A helical glutamate, next in sequence to a loop aspartate and a turn away from a pair of lysines, marks this site on a DUF4890 domain-containing protein from Spirosoma. The binder is an antibody Fv. All structures and binding labels here are predictions, with no experimental measurement behind them.

Target sequence: MGRHRGMQPYQAADPTTRAQRMTDQMAKQLSLDEATSKKVYDLTLARAQKVDAIQKGTDDNKAKNQALKANADEFKSKLKGILTPDQFTKFESMRGRMGRGRGNSGPDGDKDSKDQK

Starting binder: VH: EVQLQESGPSLVKPSQTLSLTCSVTGDSVTSGFWSWIRKFPGNKLEYMGYISRSGRTYYHPSLKSRISITRDTSKNQYYLQLNSVTTEDTATYYCASLFKGVWGAGTTVTVSS VL: DIVLTQSPATLSVTPGDSVSLSCRASQSVNNYLHWYQQKSHESPRLLIKYASTLMSGIPSRFSGSGSGTDFTLSINSVETEDFGMYFCQQDDSSPSTFGGGTKLEIK

Predicted starting complex, target first:
């Protein structure tokens, strides 16, 4: 997997690696215990697998963006059921700090989210 | 595939410190949660504690004054120390990644004079 | 801590019999209940995760059911390789806890 030059085609670590990294970050930032971290890992892995399936599909870019947004919304909804209210509020405030712009929806909320030119 | 292997003494005297090592291959000890679990004679299992990616630890309240879990990332190992052991600490000790459902084969430690 | 109570403690059967092992939780663990097999001098082997999801490589004669507080591991037509210890584990709440086990032995 080539990670060079400023502009790259879609290149992502495998979904397990991405899920582990996101889960580790959330566990640290939200002070998750082991049980909650495992639930977050399972959910994050499912999200990452679905991202890859959508990106590999033959739909046009509009349809892919809609599916990616639906996947992100589903993840957020399920995550709310796993986290305490305080943890979820903190999770959402961290996403807001990513500077996604005024009224624009954010990316999927993790690295590898950047605008195409 | 993740593999875990326990090592350490098979016999420890009362009042001494039990020290065990878990060697991890196929994953990094800085990723996820890494646990110690013991099985007493009579097959009762006790969750002892974990060390997380960030180095945070959790210890079961019954052990909190005697237990320490640490790691060495350069060796990809994590450790159990259990202070002031008694014969009640005789057990088979397992290291485990409960995230993946993977355990070591266990090491039997007898606490006896 | 959540207590998991397994029954029976010992189950003596002839190969070919079908059996069910029970695990009851002291409070709901939703579907965060897992089943392990452990044979003598071996590491525990994860059979079923999340109450009913069979792990890759585990024979289809194993199945799991239940949710909340009552869970069952079923073995359809026990084979000689199936004898050993079976225990349940919950990780709905920390710390993770384990059942006392059911020994499956040849009659």
């Amino acid at each position: 997997m080539g990670r060079h030059r400023g502009m790259q085609p879609y290149q992502a670590a495998d979904p397990t690696t991405r899920a582990q990294r996101m889960t580790d970050q959330m566990a640290k930032q939200l002070s998750l215990d082991e049980a909650t971290s495992k639930k977050v890992y399972d959910l994050t892995l499912a999200r990452a697998q679905k991202v890859d399936a959508i990106q590999k599909g033959t739909d046009d870019n509009k349809a892919k963006n809609q599916a990616l947004k639906a996947n992100a919304d589903e993840f957020k909804s399920k995550l709310k059921g796993i986290l305490t209210p305080d943890q979820f509020t903190k999770f959402e405030s961290m996403r807001g700090r990513m500077g996604r712009g005024r009224g624009n929806s954010g990316p999927d909320g993790d690295k590898d989210s950047k605008d195409q030119k | 595939e993740v593999q875990l292997q326990e090592s350490g003494p098979s016999l420890v005297k009362p009042s001494q410190t039990l020290s065990l090592t878990c060697s991890v291959t196929g994953d990094s000890v800085t990723s996820g949660f890494w646990s110690w679990i013991r099985k007493f004679p009579g097959n009762k299992l006790e969750y002892m504690g974990y060390i997380s990616r960030s180095g945070r630890t959790y210890y079961h309240p019954s052990l909190k004054s005697r237990i320490s879990i640490t790691r060495d990332t350069s060796k990809n190992q994590y450790y159990l120390q259990l202070n002031s052991v008694t014969t009640e600490d005789t057990a088979t000790y397992y290291c485990a990644s409960l995230f993946k459902g993977v355990w070591g084969a266990g090491t039997t430690v007898t606490v006896s004079s | 801590d959540i207590v998991l109570t397994q029954s029976p403690a010992t189950l003596s059967v002839t190969p070919g019999d079908s059996v069910s092992l029970s695990c009851r939780a002291s409070q709901s663990v939703n579907n965060y209940l897992h089943w392990y097999q452990q044979k003598s001098h071996e590491s525990p082997r994860l059979l079923i995760k999340y109450a009913s999801t069979l792990m890759s490589g585990i024979p289809s004669r194993f199945s799991g059911s239940g949710s909340g507080t009552d869970f069952t591991l079923s073995i359809n037509s026990v084979e000689t390789e199936d004898f050993g210890m079976y225990f349940c584990q919950q990780d709905d709440s920390s710390p993770s806890t384990f059942g006392g086990g059911t020994k499956l032995e040849i009659k």

H: and L: mark the binder's heavy and light chains, and unprefixed residues belong to the target. Numbering is sequential along each chain rather than by an antibody scheme. Each trial alters the parent sequence, meaning the best design so far.

Due to H:R56M, H:F99A and L:S94F, the predicted interaction is severely undermined. In the parent, H:R56 (CDR-H2) hydrogen-bonds to the L32 backbone, H:F99 (CDR-H3) lies against S37, K38 and Y41, and L:S94 (CDR-L3) meets D33 and the A35 backbone. The variant has no reliable pose, and any of these substitutions could be responsible.

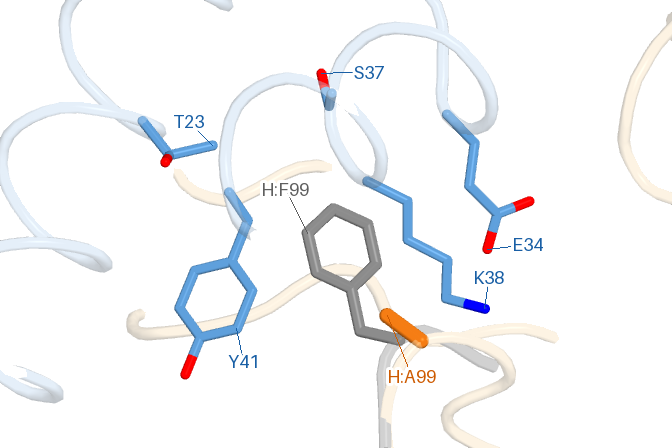
H:F99A overlaid on the parent pose near S37, K38 and Y41, with the old side chain gray, the new one orange and target residues blue. In every panel, a dashed line is a polar contact in that particular model; the discussion ignores those that don't recur across predictions.

If H:F33N, H:K100R and L:D92Y are introduced, the predicted verdict is impaired binding. H:F33 (CDR-H1) covers E34 and S37, H:K100 (CDR-H3) grazes Q20, and L:D92 (CDR-L3) forms a salt bridge with K39. The new pose is uncertain, but giving up both an aromatic surface and a charge pair is plausibly costly.

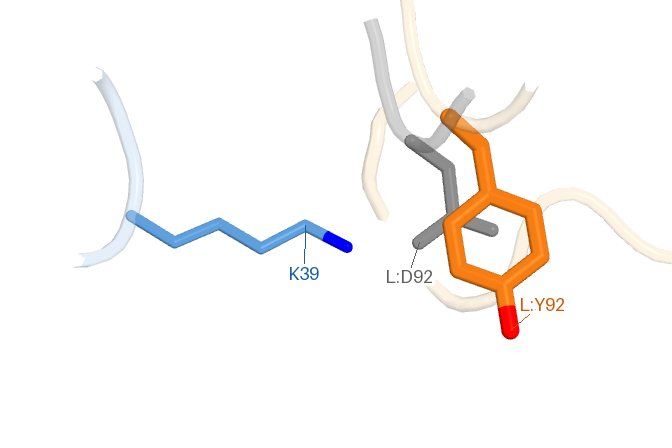
L:D92Y overlaid on the parent pose beside K39.

The binder with H:G32E, H:F99S and L:D92N is predicted to underperform the parent sequence by a wide margin, and cannot be placed reliably. Serine offers little surface to Y41, and asparagine has no charge for K39. At H:32 (CDR-H1), previously without a stable contact, glutamate might also repel D24.

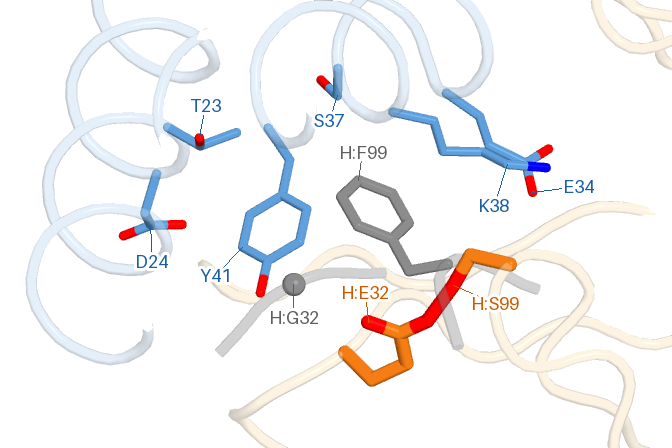
H:F99S and H:G32E with D24, S37, K38 and Y41.

On the matter of H:R56S, predicted binding suffers. Arginine reaches the L32 backbone, whereas the short serine makes no lasting contact. This lone substitution suggests that the hydrogen bond to the target's loop is useful.

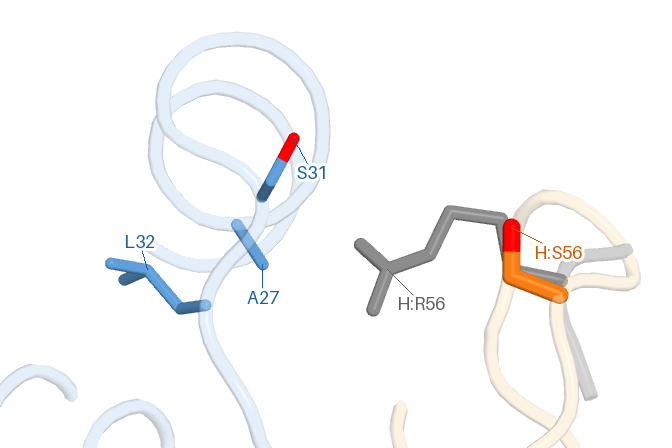
H:R56S with A27, S31 and L32.

Put simply, H:F99N is expected to make this binder stick less tightly. No dependable pose emerges. A small polar amide is probably a poor replacement for a ring resting against Y41 and the hydrocarbon stem of K38.

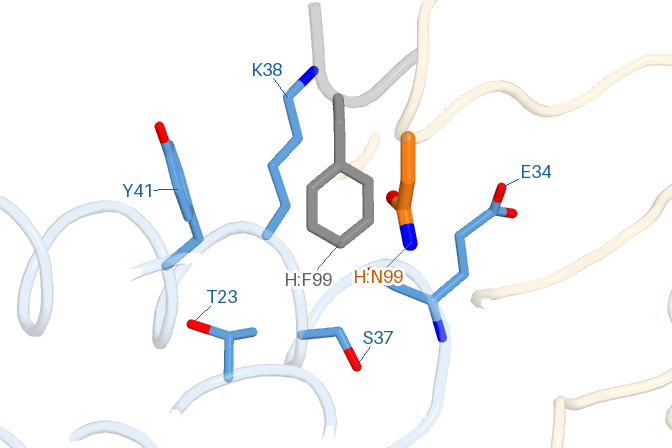
H:F99N with S37, K38 and Y41.

Variant L:S93T with L:S94D is annotated as strongly affinity-lowering in the prediction. In CDR-L3, L:S93 only brushes A35, while L:S94 sits against D33 and hydrogen-bonds to the A35 backbone. Repulsion between the new aspartate and D33 is plausible, though the pose is unresolved and threonine may contribute.

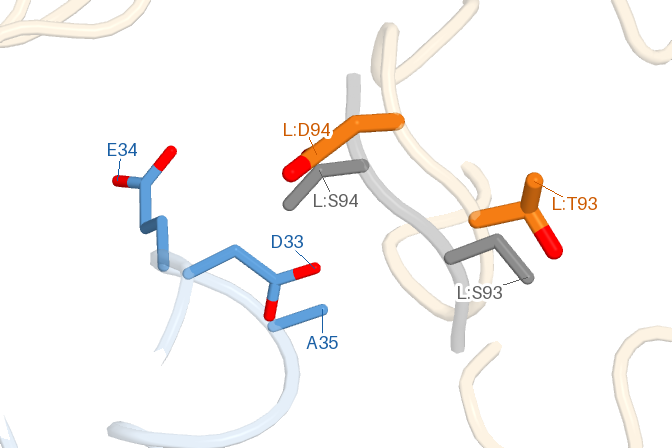
L:S94D and L:S93T overlaid on the parent pose near D33, E34 and A35.

Due to H:Y50M, the predicted interaction is essentially undisturbed. This CDR-H2 position exchanges contact with E34 for contact with K38. H:S54 gains D24 and H:Y58 gains D33 and S37, while H:F99 loses S37 and L:D91 loses its salt bridge to K38. The changes appear to cancel, and the parent stays.

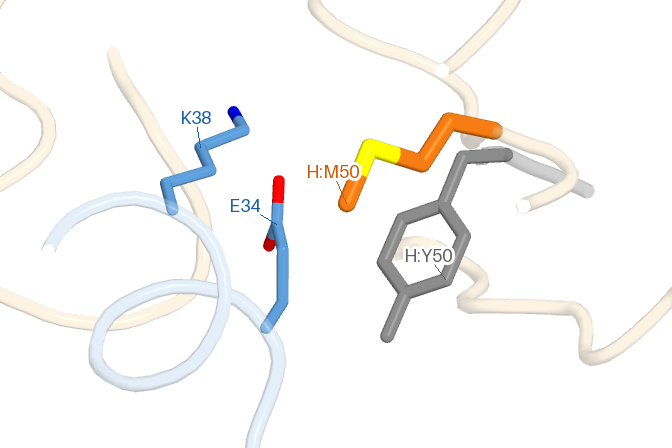
H:Y50M with E34 and K38, the old binder overlaid on the new pose.

If H:Y50H, H:L98F and H:F99W are introduced, the computed verdict is impairment. H:Y50 lies against E34, and H:L98 (CDR-H3) skims E34 and K38. Larger rings at H:98 and H:99 may crowd the helix, but there is no trustworthy pose to confirm this.

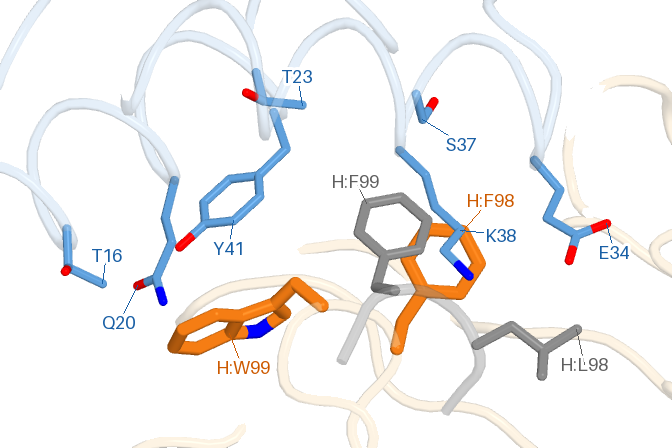
H:F99W and H:L98F with E34, S37, K38 and Y41.

The binder with H:R53Q and L:N30G is predicted to outbind the parent sequence, and both substitutions carry forward. H:53 (CDR-H2) gives up its salt bridge to D24 for a glancing contact, L:30 (CDR-L1) has no stable contact before or after, and H:F99 gains Q20. These contacts do not readily explain the gain, and neither substitution can be credited alone.

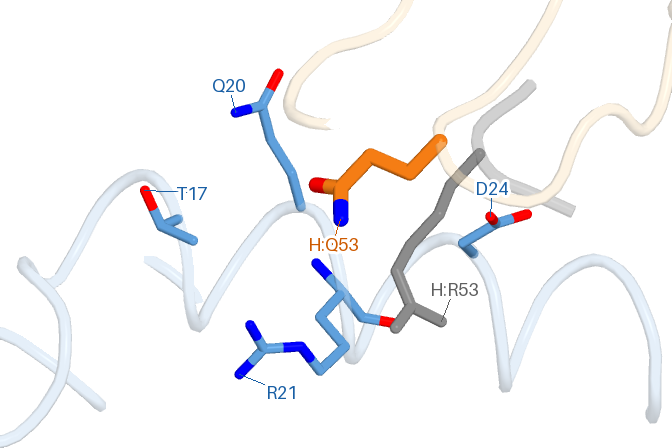
H:R53Q with Q20, R21 and D24, the old binder overlaid on the new pose.

On the matter of H:F33K and L:S93Y, predicted binding suffers badly. In this parent, H:F33 has no persistent contact and L:S93 just grazes A35, so lost contacts explain little. The added charge or bulk may fit poorly, but the variant's pose is too uncertain to tell.

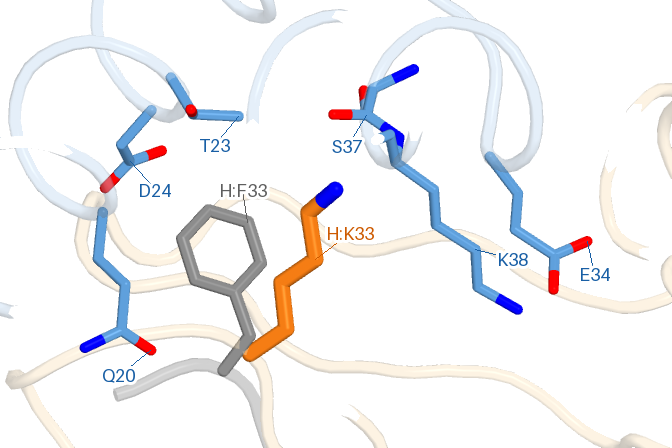
H:F33K overlaid on the parent pose near E34, S37 and K38.

Put simply, H:Y50D, H:Q53H and L:Y32F are expected to make this binder stick less tightly. Histidine meets Q20 and hydrogen-bonds to D24, and L:32 (CDR-L1) still rests against K39. The new aspartate pairs with K38 but sits close to the like-charged E34. The pose shifts: H:G32 and H:F33 gain contacts, while H:Y47 loses packing against E34, H:F99 loses Q20 and L:D91 loses its K38 salt bridge. Repulsion from E34 may be part of the cost.

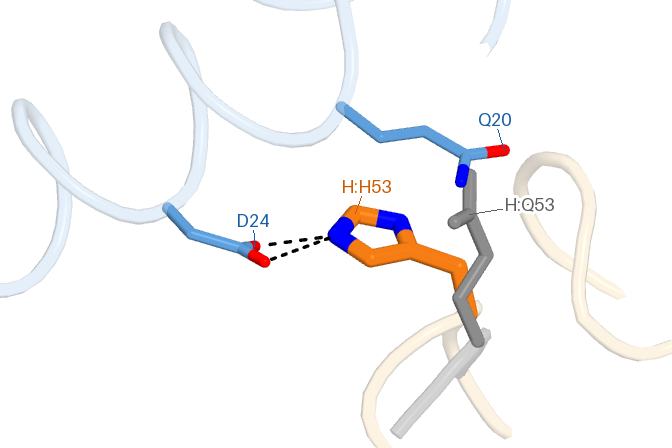
H:Q53H with Q20 and D24, the old binder overlaid on the new pose.

Variant H:Y58L with L:S94R is annotated as sharply affinity-lowering by prediction. H:58 (CDR-H2) has no stable contact either way. Arginine forms a salt bridge with D33, and the light chain gains contacts with A35, K39 and D42. However, H:Y47 loses packing against E34 and L:D92 loses its K39 salt bridge, which may matter more.

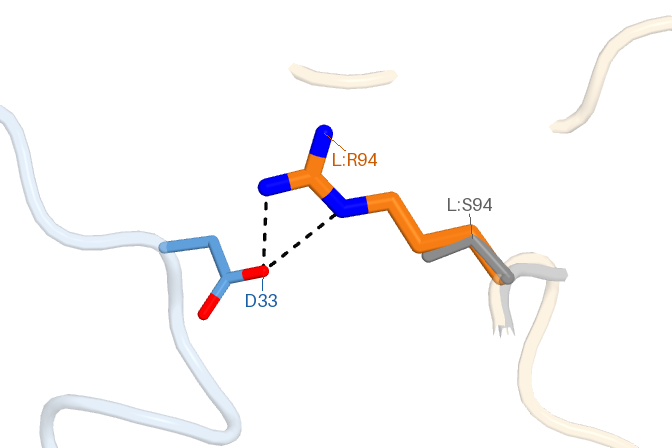
L:S94R with D33, the old binder overlaid on the new pose.

Due to L:D91G, the predicted interaction is reinforced, and this variant becomes the parent sequence. The CDR-L3 aspartate's salt bridge to K38 disappears, glycine only skims A35 and K39, and H:F99 loses Q20. These losses do not explain the improvement. Removing a confined charge or freeing the loop might help the binder settle.

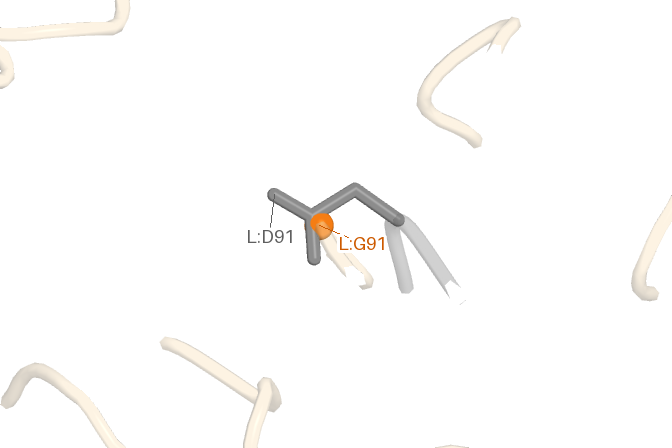
L:D91G, the old binder overlaid on the new pose, with no target residue close enough to draw.

If H:G32H, H:Q53R and L:S93W are introduced, the predicted verdict is severe impairment. In this parent, the H:G32 backbone hydrogen-bonds to D24, H:Q53 bonds to the D24 backbone, and L:S93 brushes A35. Larger side chains could disturb this arrangement, but no credible pose is available to show how.

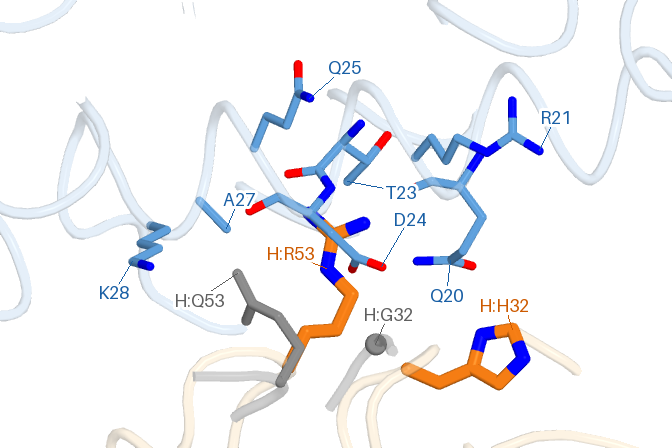
H:Q53R and H:G32H overlaid on the parent pose near Q20, T23 and D24.

The binder with H:F33Y and H:Q53K is predicted to fall far short of the parent sequence. Tyrosine keeps D33, E34 and S37, loses A27 and bonds to the L32 backbone. Lysine replaces glutamine's hydrogen bond to D24 with a salt bridge, and L:S94 gains a hydrogen bond to D33. Meanwhile, H:S31 and H:G32 lose their bonds to D24, and H:S35 its bond to E34. That network seems worth more than the additions.

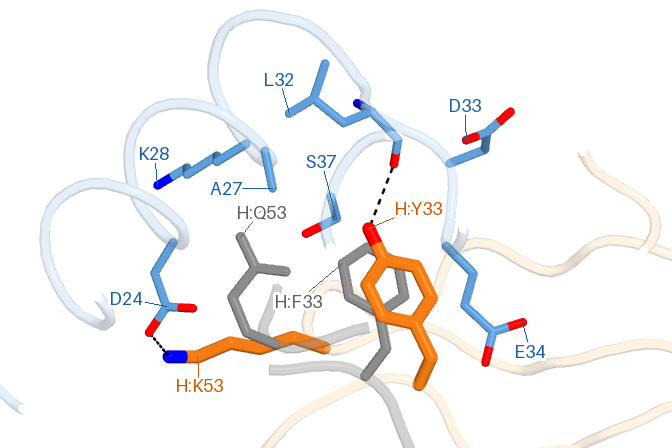
H:F33Y and H:Q53K with D24, A27, L32, D33, E34 and S37.

On the matter of L:Y32L, predicted binding suffers greatly, leaving no well-defined pose. The tyrosine lies along K39, as phenylalanine also does in the earlier variant. A flat ring probably supports the long lysine side chain better than branched leucine can.

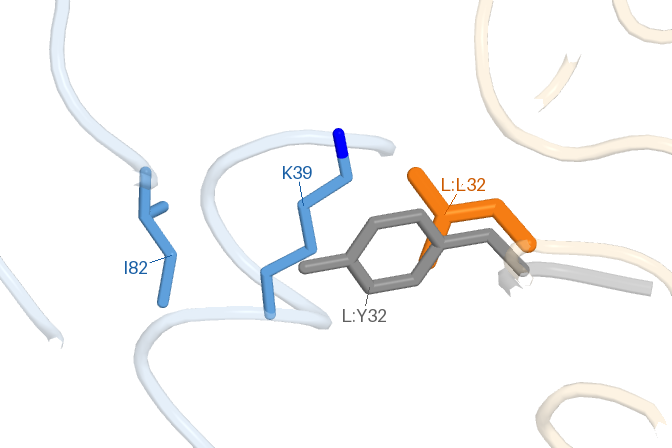
L:Y32L overlaid on the parent pose near K39 and I82.

Put simply, H:G32F, H:F99M and H:G101D are expected to make this binder stick more tightly, and all carry forward. Phenylalanine keeps the backbone bond to D24 and adds packing against Q20, T23 and Y41. Methionine retains S37, K38 and Y41 and adds a backbone hydrogen bond with K38. H:101 (CDR-H3), previously without a stable contact, forms a salt bridge with K38. H:D27, H:S31 and H:K100 gain hydrogen bonds to Q20, while H:S54 loses K28. Broader packing and charge pairing probably both help, though their shares are unknown.

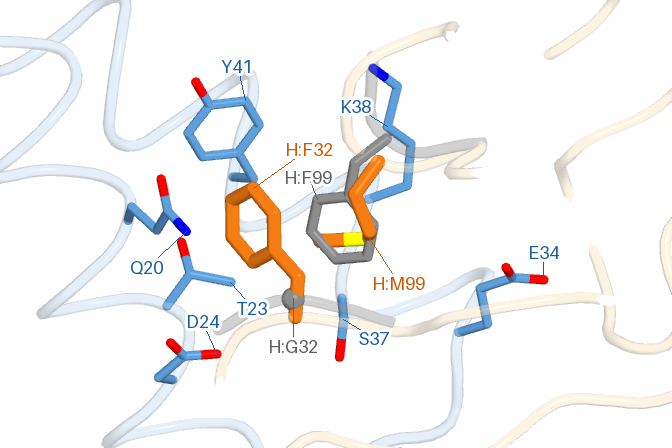
H:F99M and H:G32F with Q20, T23, D24, K38 and Y41.

Variant H:F32Y with L:D92E is annotated as heavily affinity-lowering in the prediction. Tyrosine hydrogen-bonds to Q20 and keeps the D24 backbone-mediated bond, but loses T23 and Y41. Glutamate preserves the K39 contacts. The pose shifts, costing H:Y50 its D33 contact, H:L98 its E34 contact and H:M99 its backbone bond with K38. Either the added hydroxyl or the longer acid could be displacing the binder.

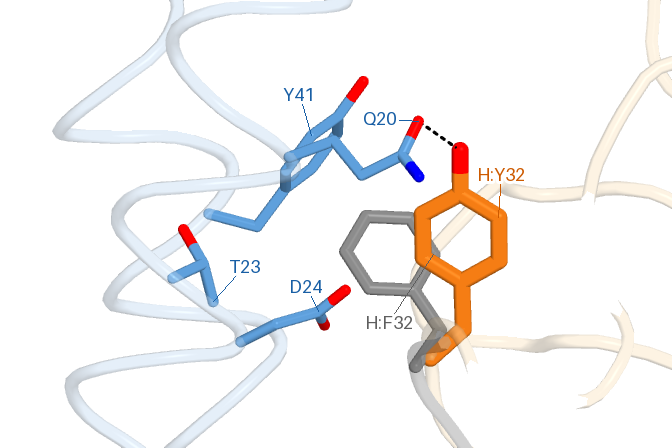
H:F32Y with Q20, T23, D24 and Y41.

The best design overall carries H:G32F, H:R53Q, H:F99M, H:G101D, L:N30G and L:D91G. It has a confidently modelled interface and is predicted to bind far better than the starting binder.

Final binder: VH: EVQLQESGPSLVKPSQTLSLTCSVTGDSVTSFFWSWIRKFPGNKLEYMGYISQSGRTYYHPSLKSRISITRDTSKNQYYLQLNSVTTEDTATYYCASLMKDVWGAGTTVTVSS VL: DIVLTQSPATLSVTPGDSVSLSCRASQSVGNYLHWYQQKSHESPRLLIKYASTLMSGIPSRFSGSGSGTDFTLSINSVETEDFGMYFCQQGDSSPSTFGGGTKLEIK

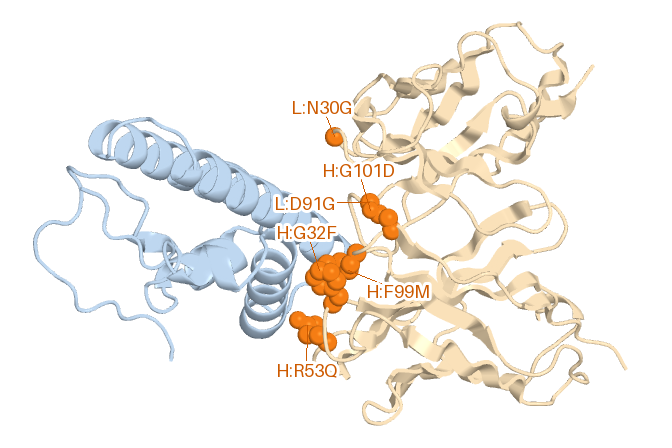
The final complex, with the target pale blue, the binder pale orange and side chains that differ from the start as orange spheres.

The predictions favor surrounding E34 with hydrogen bonds from H:S35 and framework H:Y47, and with packing from H:F33, H:Y50 and H:L98. They favor substantial nonpolar side chains against Y41, with phenylalanine at H:32 and methionine or phenylalanine at H:99. Q20 and D24 take hydrogen bonds from CDR-H1, with neutral H:Q53 also holding D24, and the target's loop takes the long H:R56 and the small L:S94. K38 pairs with aspartate at H:101, while L:91 does better as glycine. K39 is best served by a ring at L:32 and aspartate at L:92, and D42 by L:Y50 and L:K49.

The predictions argue against small polar residues at H:99, serine at H:56 and leucine at L:32. On evidence from combined substitutions only, they also discourage acids beside D33 or E34, bulk at L:93 or L:94, and new salt bridges that come at the expense of the surrounding contacts.